Interviewer: The target is the flagellar assembly factor FliW, from Bacillaceae: MQIETKLFGQVEINEDDVFHFSSGLPGFEQEQQFILLPIDEAGIYQSMQSVQNANVALIVTNPYVFFKDYEFTIDASTLNSLEIETKQQVTVFTVLTLQDPFASTTANLQAPIIVNHTNNKGKQMILTDTLYTTKHPIMPNGKDVHADAHSQS

The starting minibinder is: MKVVVEEEINGKKAKAVLTKKSFTPKIYINGERSHLDPSILLFMIFLLFMSEEELEEELKKLKKNAKDEEGIIIQILAARELKYKRERRKKKQ

Here is the predicted structure of the unmutated complex.
């Protein structure tokens, strides 16, 4: 199917790749269908694009590329609603806020997006009782994130 | 596979090559594929959100400062994005 996207114009997608957010996302509660469009070849950055509204897209990343100690407990409500049985079903994304200068760009570690990749159900979960904030800088001083990603092969 | 920008920058031949299934061009410097690390990729995403006018000003700054390989990569990425925005604007007219 063809969709209009915020960043890339008209894009061909497979309907089987559409993710379902039954409660939408905070701030976009009416948007329940999203596609993940990898921006780079490795998918470090992706556009989480609404299928229904071209103007709604979030830049997301795999937080473990930048924050190796990031951890949290998925609450029971989220486990039930996404039908998660094992951690191998789970993919985690965090929303980026692009800043000027770009080196000040932050990730929202307080509100991870949880996806069950076996059924394409997703939810943005709000962490409570955590030291994580909505504005964690992703540009680490002196770290080479590319080297870590390559060494896992 | 399409060469979308090719320039000589600081004595080196730089080109950006776009394939059908990638939003990010492949960058070659003197014929060798360059790797785009996460910080360079983030900068490229930042370019996607610039207006054509903002990108023109950014490219001027980049041309003054392109001294190393990273600077050349960033400059060719900005040149590619500017070309894309101009082509897209012309299609709407």
């Amino acid at each position: 199917m063809q969709i209009e996207t915020k960043l890339f114009g008209q894009v061909e997608i497979n309907e089987d790749d559409v993710f379902h957010f039954s409660s939408g996302l905070p701030g976009f509660e009416q948007e329940q269908q999203f596609i993940l469009l990898p921006i780079d070849e490795a998918g470090i950055y992706q556009s989480m694009q609404s299928v229904q509204n071209a103007n709604v897209a979030l830049i997301v990343t795999n937080p473990y590329v930048f924050f190796k100690d990031y951890e949290f407990t998925i609450d029971a409500s989220t486990l039930n609603s996404l039908e998660i049985e094992t951690k191998q079903q789970v993919t985690v994304f965090t929303v980026l806020t692009l800043q000027d200068p770009f080196a000040s760009t932050t990730a929202n570690l307080q509100a991870p997006i949880i996806v069950n990749h076996t059924n394409n159900k997703g939810k943005q979960m709000i962490l409570t009782d955590t030291l994580y904030t909505t504005k964690h800088p992703i540009m680490p001083n002196g770290k080479d994130v590319h080297a870590d990603a390559h060494s896992q092969s | 596979m399409k060469v979308v920008v090719e320039e000589e920058i600081n004595g080196k031949k730089a080109k950006a090559v776009l394939t059908k299934k990638s939003f990010t061009p492949k960058i070659y410097i003197n014929g060798e594929r360059s790797h785009l690390d996460p910080s360079i990729l983030l900068f490229m995403i930042f370019l996607l959100f610039m207006s054509e006018e903002e990108l023109e000003e950014e490219l001027k700054k980049l041309k003054k400062n392109a001294k190393d390989e990273e600077g050349i990569i960033i400059q060719i990425l900005a040149a590619r994005e500017l070309k894309y925005k101009r082509e897209r604007r012309k299609k709407k007219q």

Designer: All structures and outcomes here are a model's predictions, plausible but never measured.

Interviewer: The first mutant changes the binder's arginine 33 to serine, leucine 42 to phenylalanine and leucine 48 to isoleucine. Arg33 forms a salt bridge with the target's Glu41, Leu42 sits against its Tyr45, Phe102, Thr105, Ile138 and Met139, and Leu48 meets its Phe8. Would these edits make the binder better?

Designer: Probably not; it looks far worse, with no reliable bound arrangement. Serine cannot keep the salt bridge, and phenylalanine may crowd the site, but the effects can't be separated.

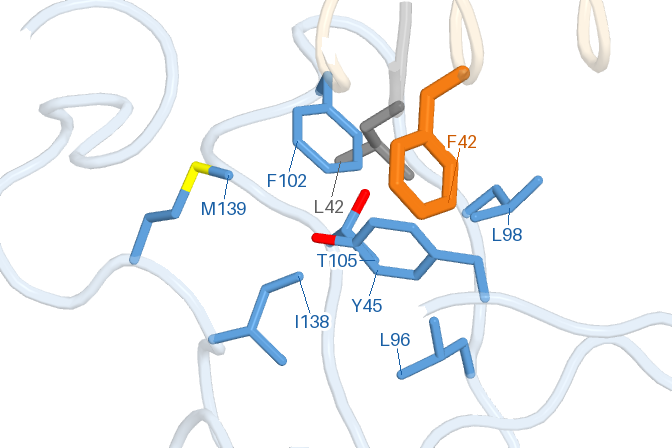
Leucine 42 to phenylalanine near the target's Tyr45, Phe102 and Ile138, with the old side chain gray, the new orange and target residues blue. Dashes in these pictures mark polar contacts in a single prediction; the description keeps to bonds found in a majority of the models.

Interviewer: Next come methionine 44 to valine, isoleucine 45 to tryptophan and arginine 88 to tyrosine. Ile45 rests on the target's Ile39 and Tyr45; the other two only graze FliW. Does this sacrifice binding strength?

Designer: Yes, predicted strength falls sharply, and the model cannot place the binder confidently. Tryptophan may be too bulky for isoleucine's space.

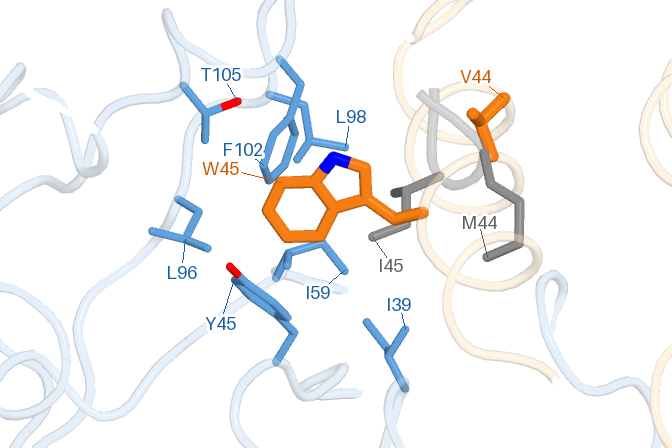
Isoleucine 45 to tryptophan and methionine 44 to valine, near the target's Ile39 and Tyr45.

Interviewer: What's the verdict on phenylalanine 23 to leucine with serine 39 to tyrosine? Phe23, in a loop, touches the target's Phe8 and Val11; Ser39, in the first helix, touches its Met139.

Designer: Favorable: stronger predicted binding, so this becomes the parent sequence. The binder shifts, Leu23 meets the target's Leu7, Phe8 and Ile39, and Tyr39 spans its Phe66, Met139, Pro140 and Lys143. The ring plausibly covers surface that serine cannot reach, though either edit could be responsible.

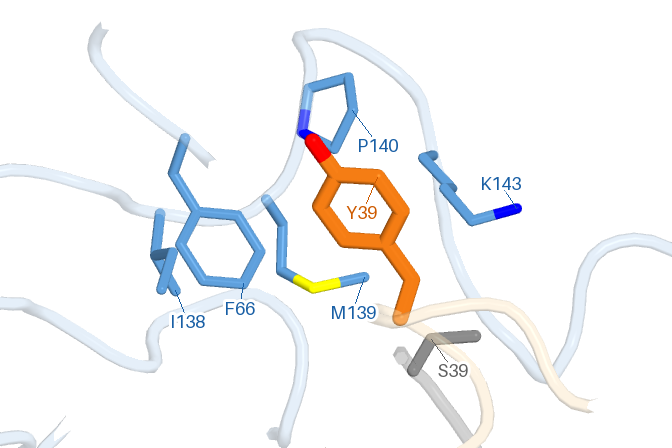
Serine 39 to tyrosine, with the target's Phe66, Met139, Pro140 and Lys143.

Interviewer: Take leucine 23 to isoleucine at that hydrophobic patch, plus glutamate 70 to glutamine, where Glu70 pairs with the target's Lys143. How does this mutant compare with the parent sequence?

Designer: It is expected to bind about equally, so the parent sequence stays. Isoleucine, similarly sized and nonpolar, keeps the same neighbors. The salt bridge disappears and seems dispensable.

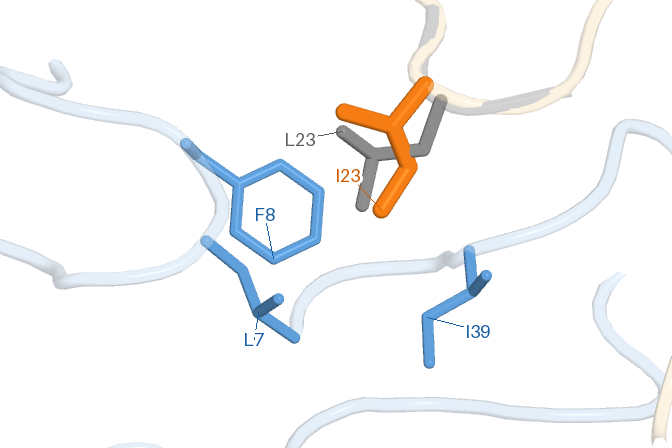
Leucine 23 to isoleucine, with the target's Leu7, Phe8 and Ile39.

Interviewer: Now leucine 23 to phenylalanine, leucine 62 to lysine and aspartate 68 to glutamate. Leu23 is on its patch, Leu62 touches the target's His146, and Asp68 lies near its like-charged Asp148. Is this a stronger binder?

Designer: No, it is predicted to be much weaker, with no dependable placement. The starting design accommodates Phe23, so the ring may suit the shifted arrangement poorly, or lysine may spoil the His146 contact.

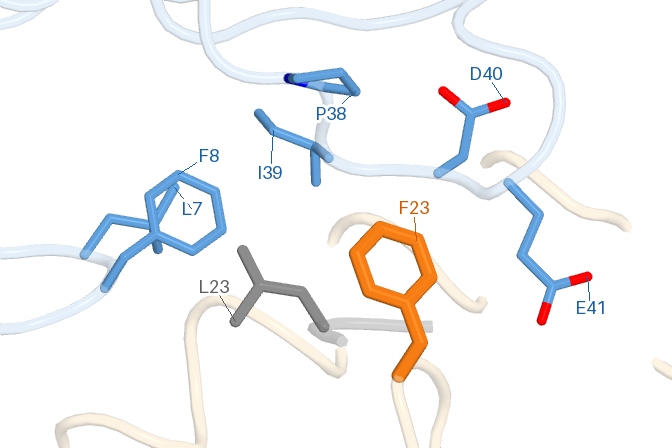
Leucine 23 to phenylalanine, near the target's Leu7, Phe8 and Ile39.

Interviewer: Would threonine 19 to valine, lysine 26 to arginine and phenylalanine 43 to tyrosine help? Only Phe43 has steady contacts, with the target's Phe102 and Val145.

Designer: Probably not; it looks unchanged and isn't kept. Arg26 gains a salt bridge to the target's Glu41, while Tyr43 keeps Phe102 but loses Val145, and the binder's Glu58 loses a hydrogen bond to His146. These may cancel out.

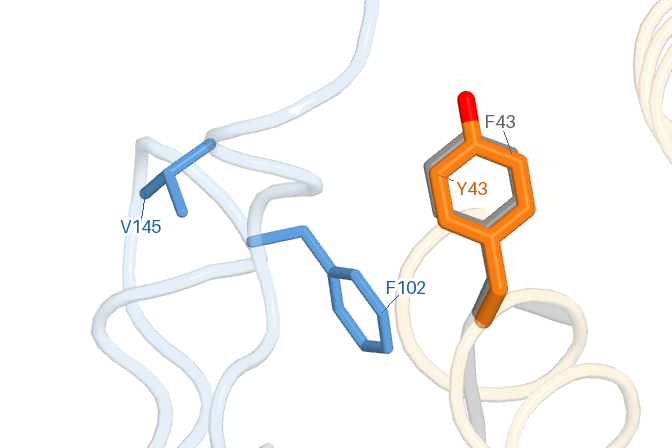
Phenylalanine 43 to tyrosine, with the target's Phe102 and Val145.

Interviewer: Consider leucine 42 to phenylalanine, lysine 67 to leucine and glutamate 70 to asparagine. Leu42 now contacts the target's Tyr45, Phe102 and Ile138, Glu70 its Lys143, and Lys67 nothing steadily. Is strength sacrificed?

Designer: Yes, heavily, by prediction. Phe42 additionally reaches the target's Leu96, Leu98 and Thr105, but more contact need not mean a better fit. Asn70 loses the salt bridge, which glutamine shed harmlessly, so I suspect the ring.

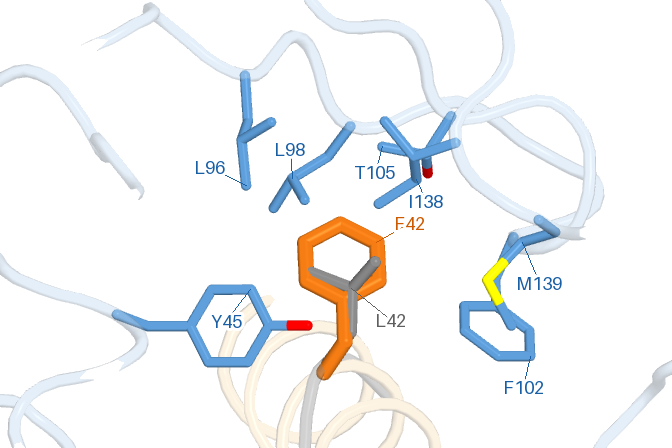
Leucine 42 to phenylalanine, among the target's Tyr45, Leu96, Leu98, Phe102, Thr105 and Ile138.

Interviewer: What's the verdict on leucine 41 to methionine, phenylalanine 49 to asparagine and lysine 64 to methionine? Leu41 lies against the target's Asp40 and Tyr45, Phe49 against its Leu7, Ile59 and Leu98, and Lys64 has no stable partner.

Designer: Very unfavorable: much weaker predicted binding, and no trustworthy complex. Small, polar asparagine probably cannot replace a ring among three hydrophobic side chains.

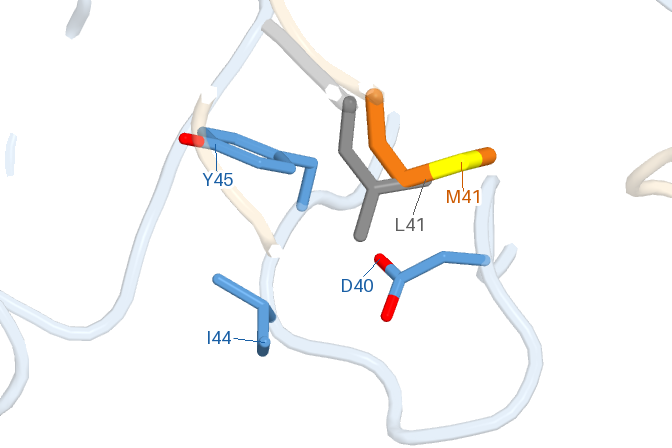
Leucine 41 to methionine, overlaid on the parent sequence's pose, near the target's Asp40 and Tyr45.

Interviewer: From those same contacts, how does leucine 41 to arginine with phenylalanine 49 to leucine compare?

Designer: It is modelled to bind more weakly. Arg41 makes a salt bridge with the target's Asp40, but Leu49 merely brushes the ring's three partners. Underfilling that site likely outweighs the new charge pair.

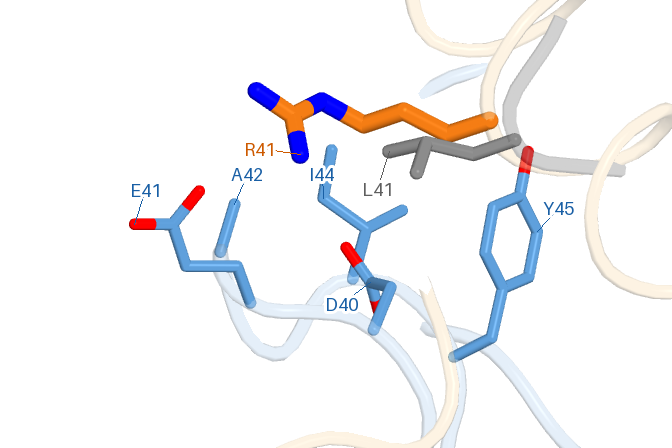
Leucine 41 to arginine, with the target's Asp40, Ala42 and Tyr45.

Interviewer: Then leucine 42 to phenylalanine, phenylalanine 49 to tryptophan and lysine 61 to glutamine. The first two occupy the hydrophobic sites we've covered; Lys61 skims the target's Gln152. Is this mutant stronger?

Designer: No, far weaker in the prediction, with no convincing pose. Enlarging two interface side chains together may prevent the helix from seating.

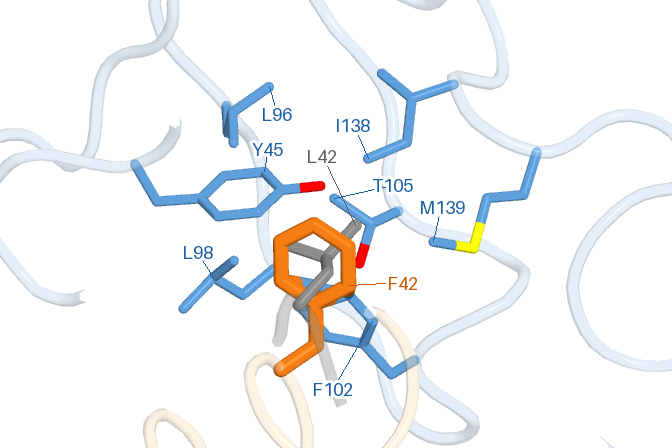
Leucine 42 to phenylalanine, near the target's Tyr45, Leu98, Phe102 and Ile138.

Interviewer: Would leucine 23 to asparagine, proline 38 to glutamine and tyrosine 39 to serine improve things? Leu23 and Tyr39 hold their patches, while the binder's Pro38 touches the target's Ile44, Val65 and Phe66 and hydrogen-bonds through its backbone to Tyr45.

Designer: Probably not; it looks far worse, and its position on FliW becomes uncertain. Three largely nonpolar contacts get polar replacements at once, a likely cause.

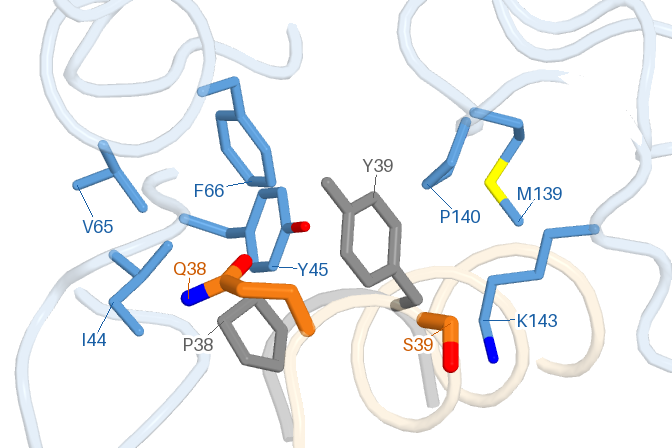
Proline 38 to glutamine and tyrosine 39 to serine, overlaid on the parent sequence's pose, near the target's Ile44, Val65, Phe66 and Met139.

Interviewer: Does combining leucine 41 to isoleucine, phenylalanine 43 to tyrosine and phenylalanine 46 to tyrosine sacrifice strength? Leu41 meets the target's Asp40 and Tyr45, and both rings touch its Phe102.

Designer: No, predicted strength is preserved, though the parent sequence stays. Ile41 keeps its partners, both tyrosines retain Phe102, and Tyr46 adds a hydrogen bond to the target's Asp100. Keeping the rings seems to matter more than adding hydroxyls.

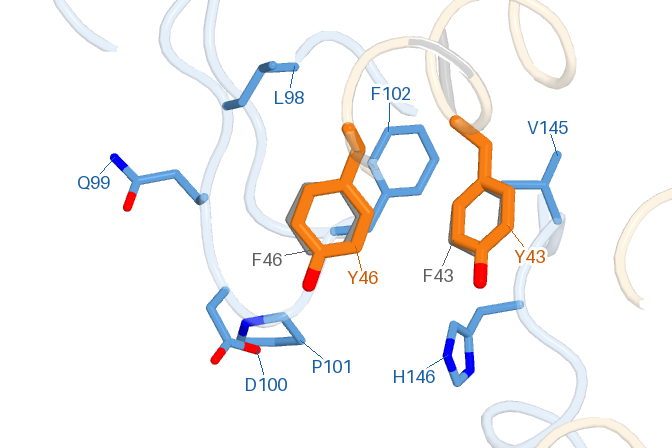
Phenylalanines 46 and 43 to tyrosine, with the target's Asp100, Phe102 and His146.

Interviewer: What's the verdict on leucine 42 to phenylalanine with phenylalanine 46 to methionine, both at positions contacting the target's Phe102?

Designer: Strongly unfavorable: much weaker expected binding, without a settled pose. Every mutant with Phe42 so far fares badly, suggesting limited room, although it never appears alone. Losing the ring at 46 may also hurt.

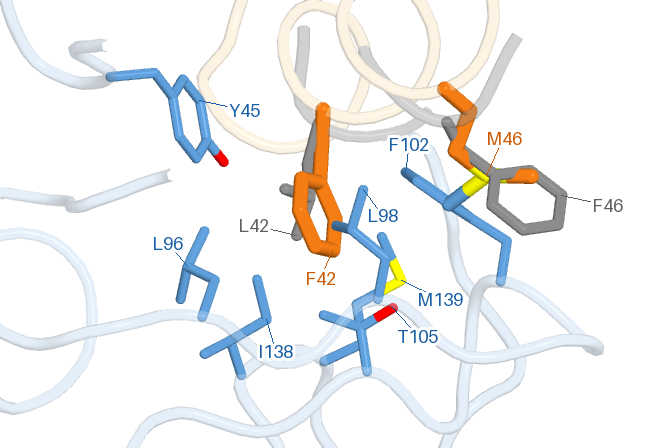
Leucine 42 to phenylalanine and phenylalanine 46 to methionine, near the target's Tyr45, Leu98 and Phe102.

Interviewer: How does phenylalanine 46 to valine, with leucine 62 to histidine and lysine 64 to threonine, compare? Phe46 leans on the target's Phe102, Leu62 on its His146, and Lys64 on nothing consistently.

Designer: It is predicted to bind far more weakly. Val46 touches the target's Leu98 and Phe102, but the binder shifts, Leu42 loses Phe102 and Ile138, and His62 hardly reaches His146. The ring may help position the whole helix.

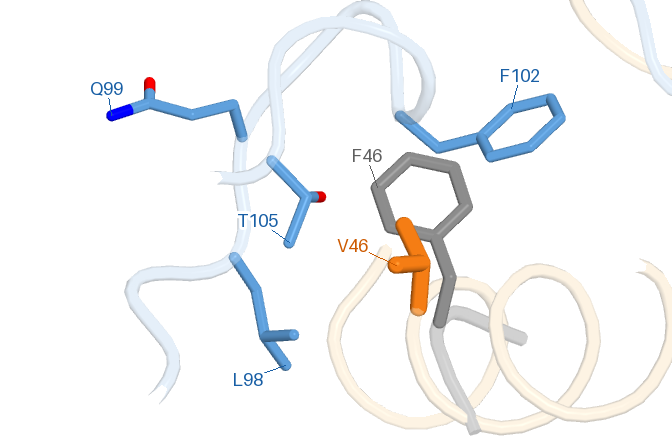
Phenylalanine 46 to valine, with the target's Leu98 and Phe102.

Interviewer: Take leucine 18 to glutamine, leucine 41 to isoleucine and phenylalanine 43 to tyrosine. Leu18, in a strand, has no regular target contact; Leu41 meets FliW's Asp40 and Tyr45, and Phe43 its Phe102 and Val145. Is this stronger?

Designer: Yes, stronger by prediction, and it becomes the parent sequence. Ile41 keeps its partners, Tyr43 keeps Phe102, and the binder's Leu23 gains a backbone hydrogen bond with the target's Ile39. Yet Gln18 makes no steady contact, and the other two edits gave no gain alongside Tyr46, so the contacts don't clearly explain it.

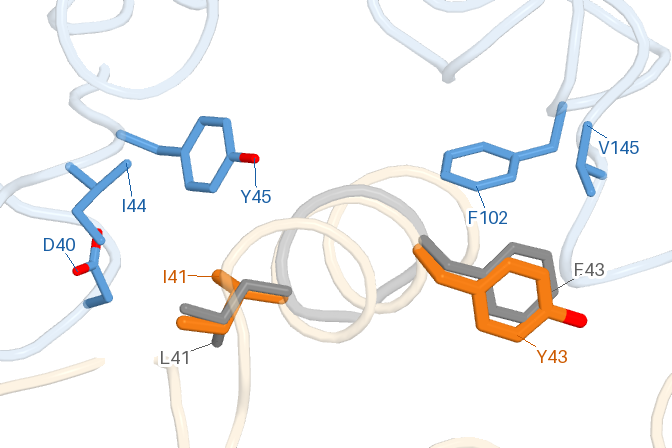
Leucine 41 to isoleucine and phenylalanine 43 to tyrosine, with the target's Asp40, Tyr45 and Phe102.

Interviewer: Would serine 22 to isoleucine, lysine 26 to arginine and lysine 85 to alanine make it better? Ser22 hydrogen-bonds to the backbone of the target's Ile39, Lys26 grazes its Glu41, and Lys85 has no lasting contact.

Designer: Probably, yes, and this is the new parent sequence. Ile22 lies along the target's Pro38, Asp40 and Glu41, Arg26 pairs with Glu41, and the binder's Thr24 takes over the hydrogen bond to Ile39. Arg26 brought no net gain earlier, so the added packing is a plausible, unisolated explanation.

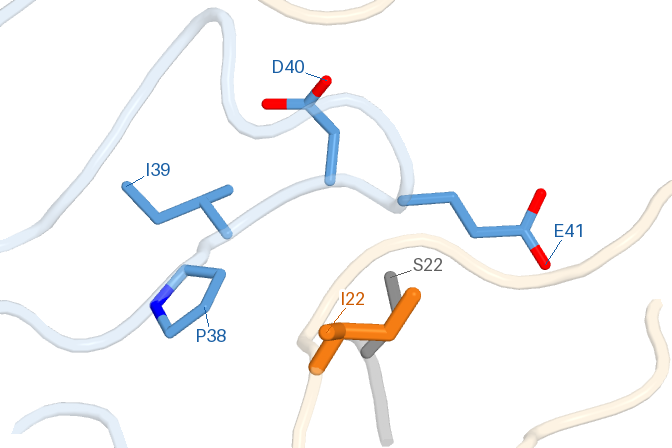
Serine 22 to isoleucine, with the target's Pro38, Asp40 and Glu41.

Interviewer: Do leucine 23 to histidine, arginine 33 to phenylalanine and glutamate 58 to aspartate sacrifice strength? Leu23 contacts the target's Leu7, Phe8 and Ile39, Arg33 pairs with its Glu41, and Glu58 now lacks a partner.

Designer: Yes, the predicted loss is large. The binder shifts, His23 keeps only Phe8, and Phe33 has no steady contact. Losing both loop packing and a salt bridge probably loosens this side.

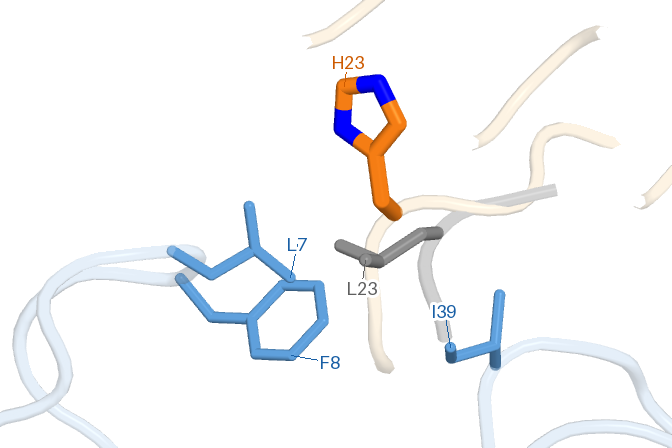
Leucine 23 to histidine, with the target's Leu7, Phe8 and Ile39.

Interviewer: What's the verdict on leucine 23 to serine, isoleucine 40 to methionine and leucine 48 to histidine? Leu23 has those same partners, Ile40 none that persist, and Leu48 touches the target's Leu7.

Designer: Very unfavorable: much weaker modelled binding. His48 still meets Leu7, but Ser23 scarcely reaches the target's Ile39, and the binder's Ile22 trades its three partners for Phe8. Leucine apparently anchors the loop.

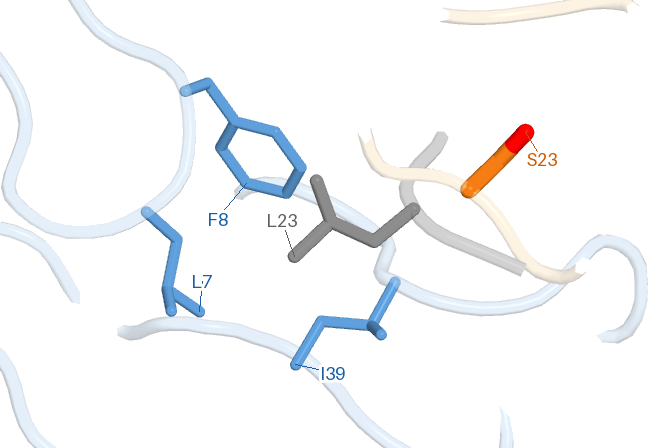
Leucine 23 to serine, with the target's Leu7, Phe8 and Ile39.

Interviewer: Which design comes out best?

Designer: The current parent sequence, predicted with a confident interface to be far better than the start. It carries Gln18, Ile22, Leu23, Arg26, Tyr39, Ile41, Tyr43 and Ala85: MKVVVEEEINGKKAKAVQTKKILTPRIYINGERSHLDPYIILYMIFLLFMSEEELEEELKKLKKNAKDEEGIIIQILAARELKYARERRKKKQ

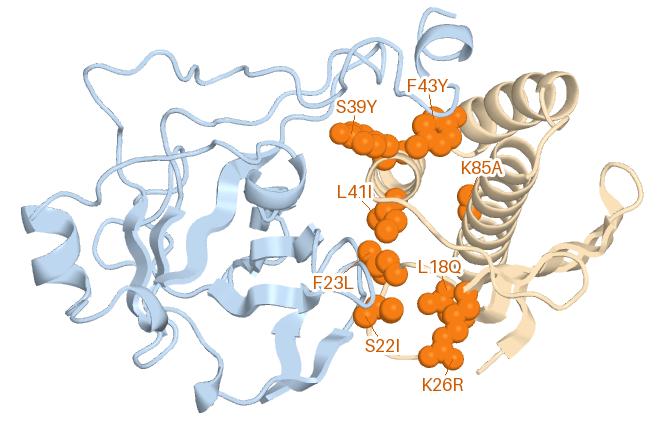
The final complex, with the target pale blue, the binder pale orange and side chains differing from the start as orange spheres.

Interviewer: What does FliW want from a binder?

Designer: The predictions favor a closely fitted hydrophobic helix. On the binder, that means proline at 38 and tyrosine at 39 by the target's Phe66, leucine or isoleucine at 41, and Leu42 and Ile45 against the target's Tyr45. They favor phenylalanine or tyrosine at 43 and 46 around the target's Phe102, and phenylalanine at 49 against its Leu7, Ile59 and Leu98.

Beside the helix, they favor isoleucine at 22, leucine or isoleucine at 23, loop hydrogen bonds to the target's Ile39, arginines at 26 and 33 facing its Glu41, and Leu62 against its His146.

They disfavor bigger side chains at 42 and 45, polar ones at 23, losing the ring at 46, and resizing 49, though each was tried only alongside other edits. An extra salt bridge or hydrogen bond does not reliably improve predicted binding.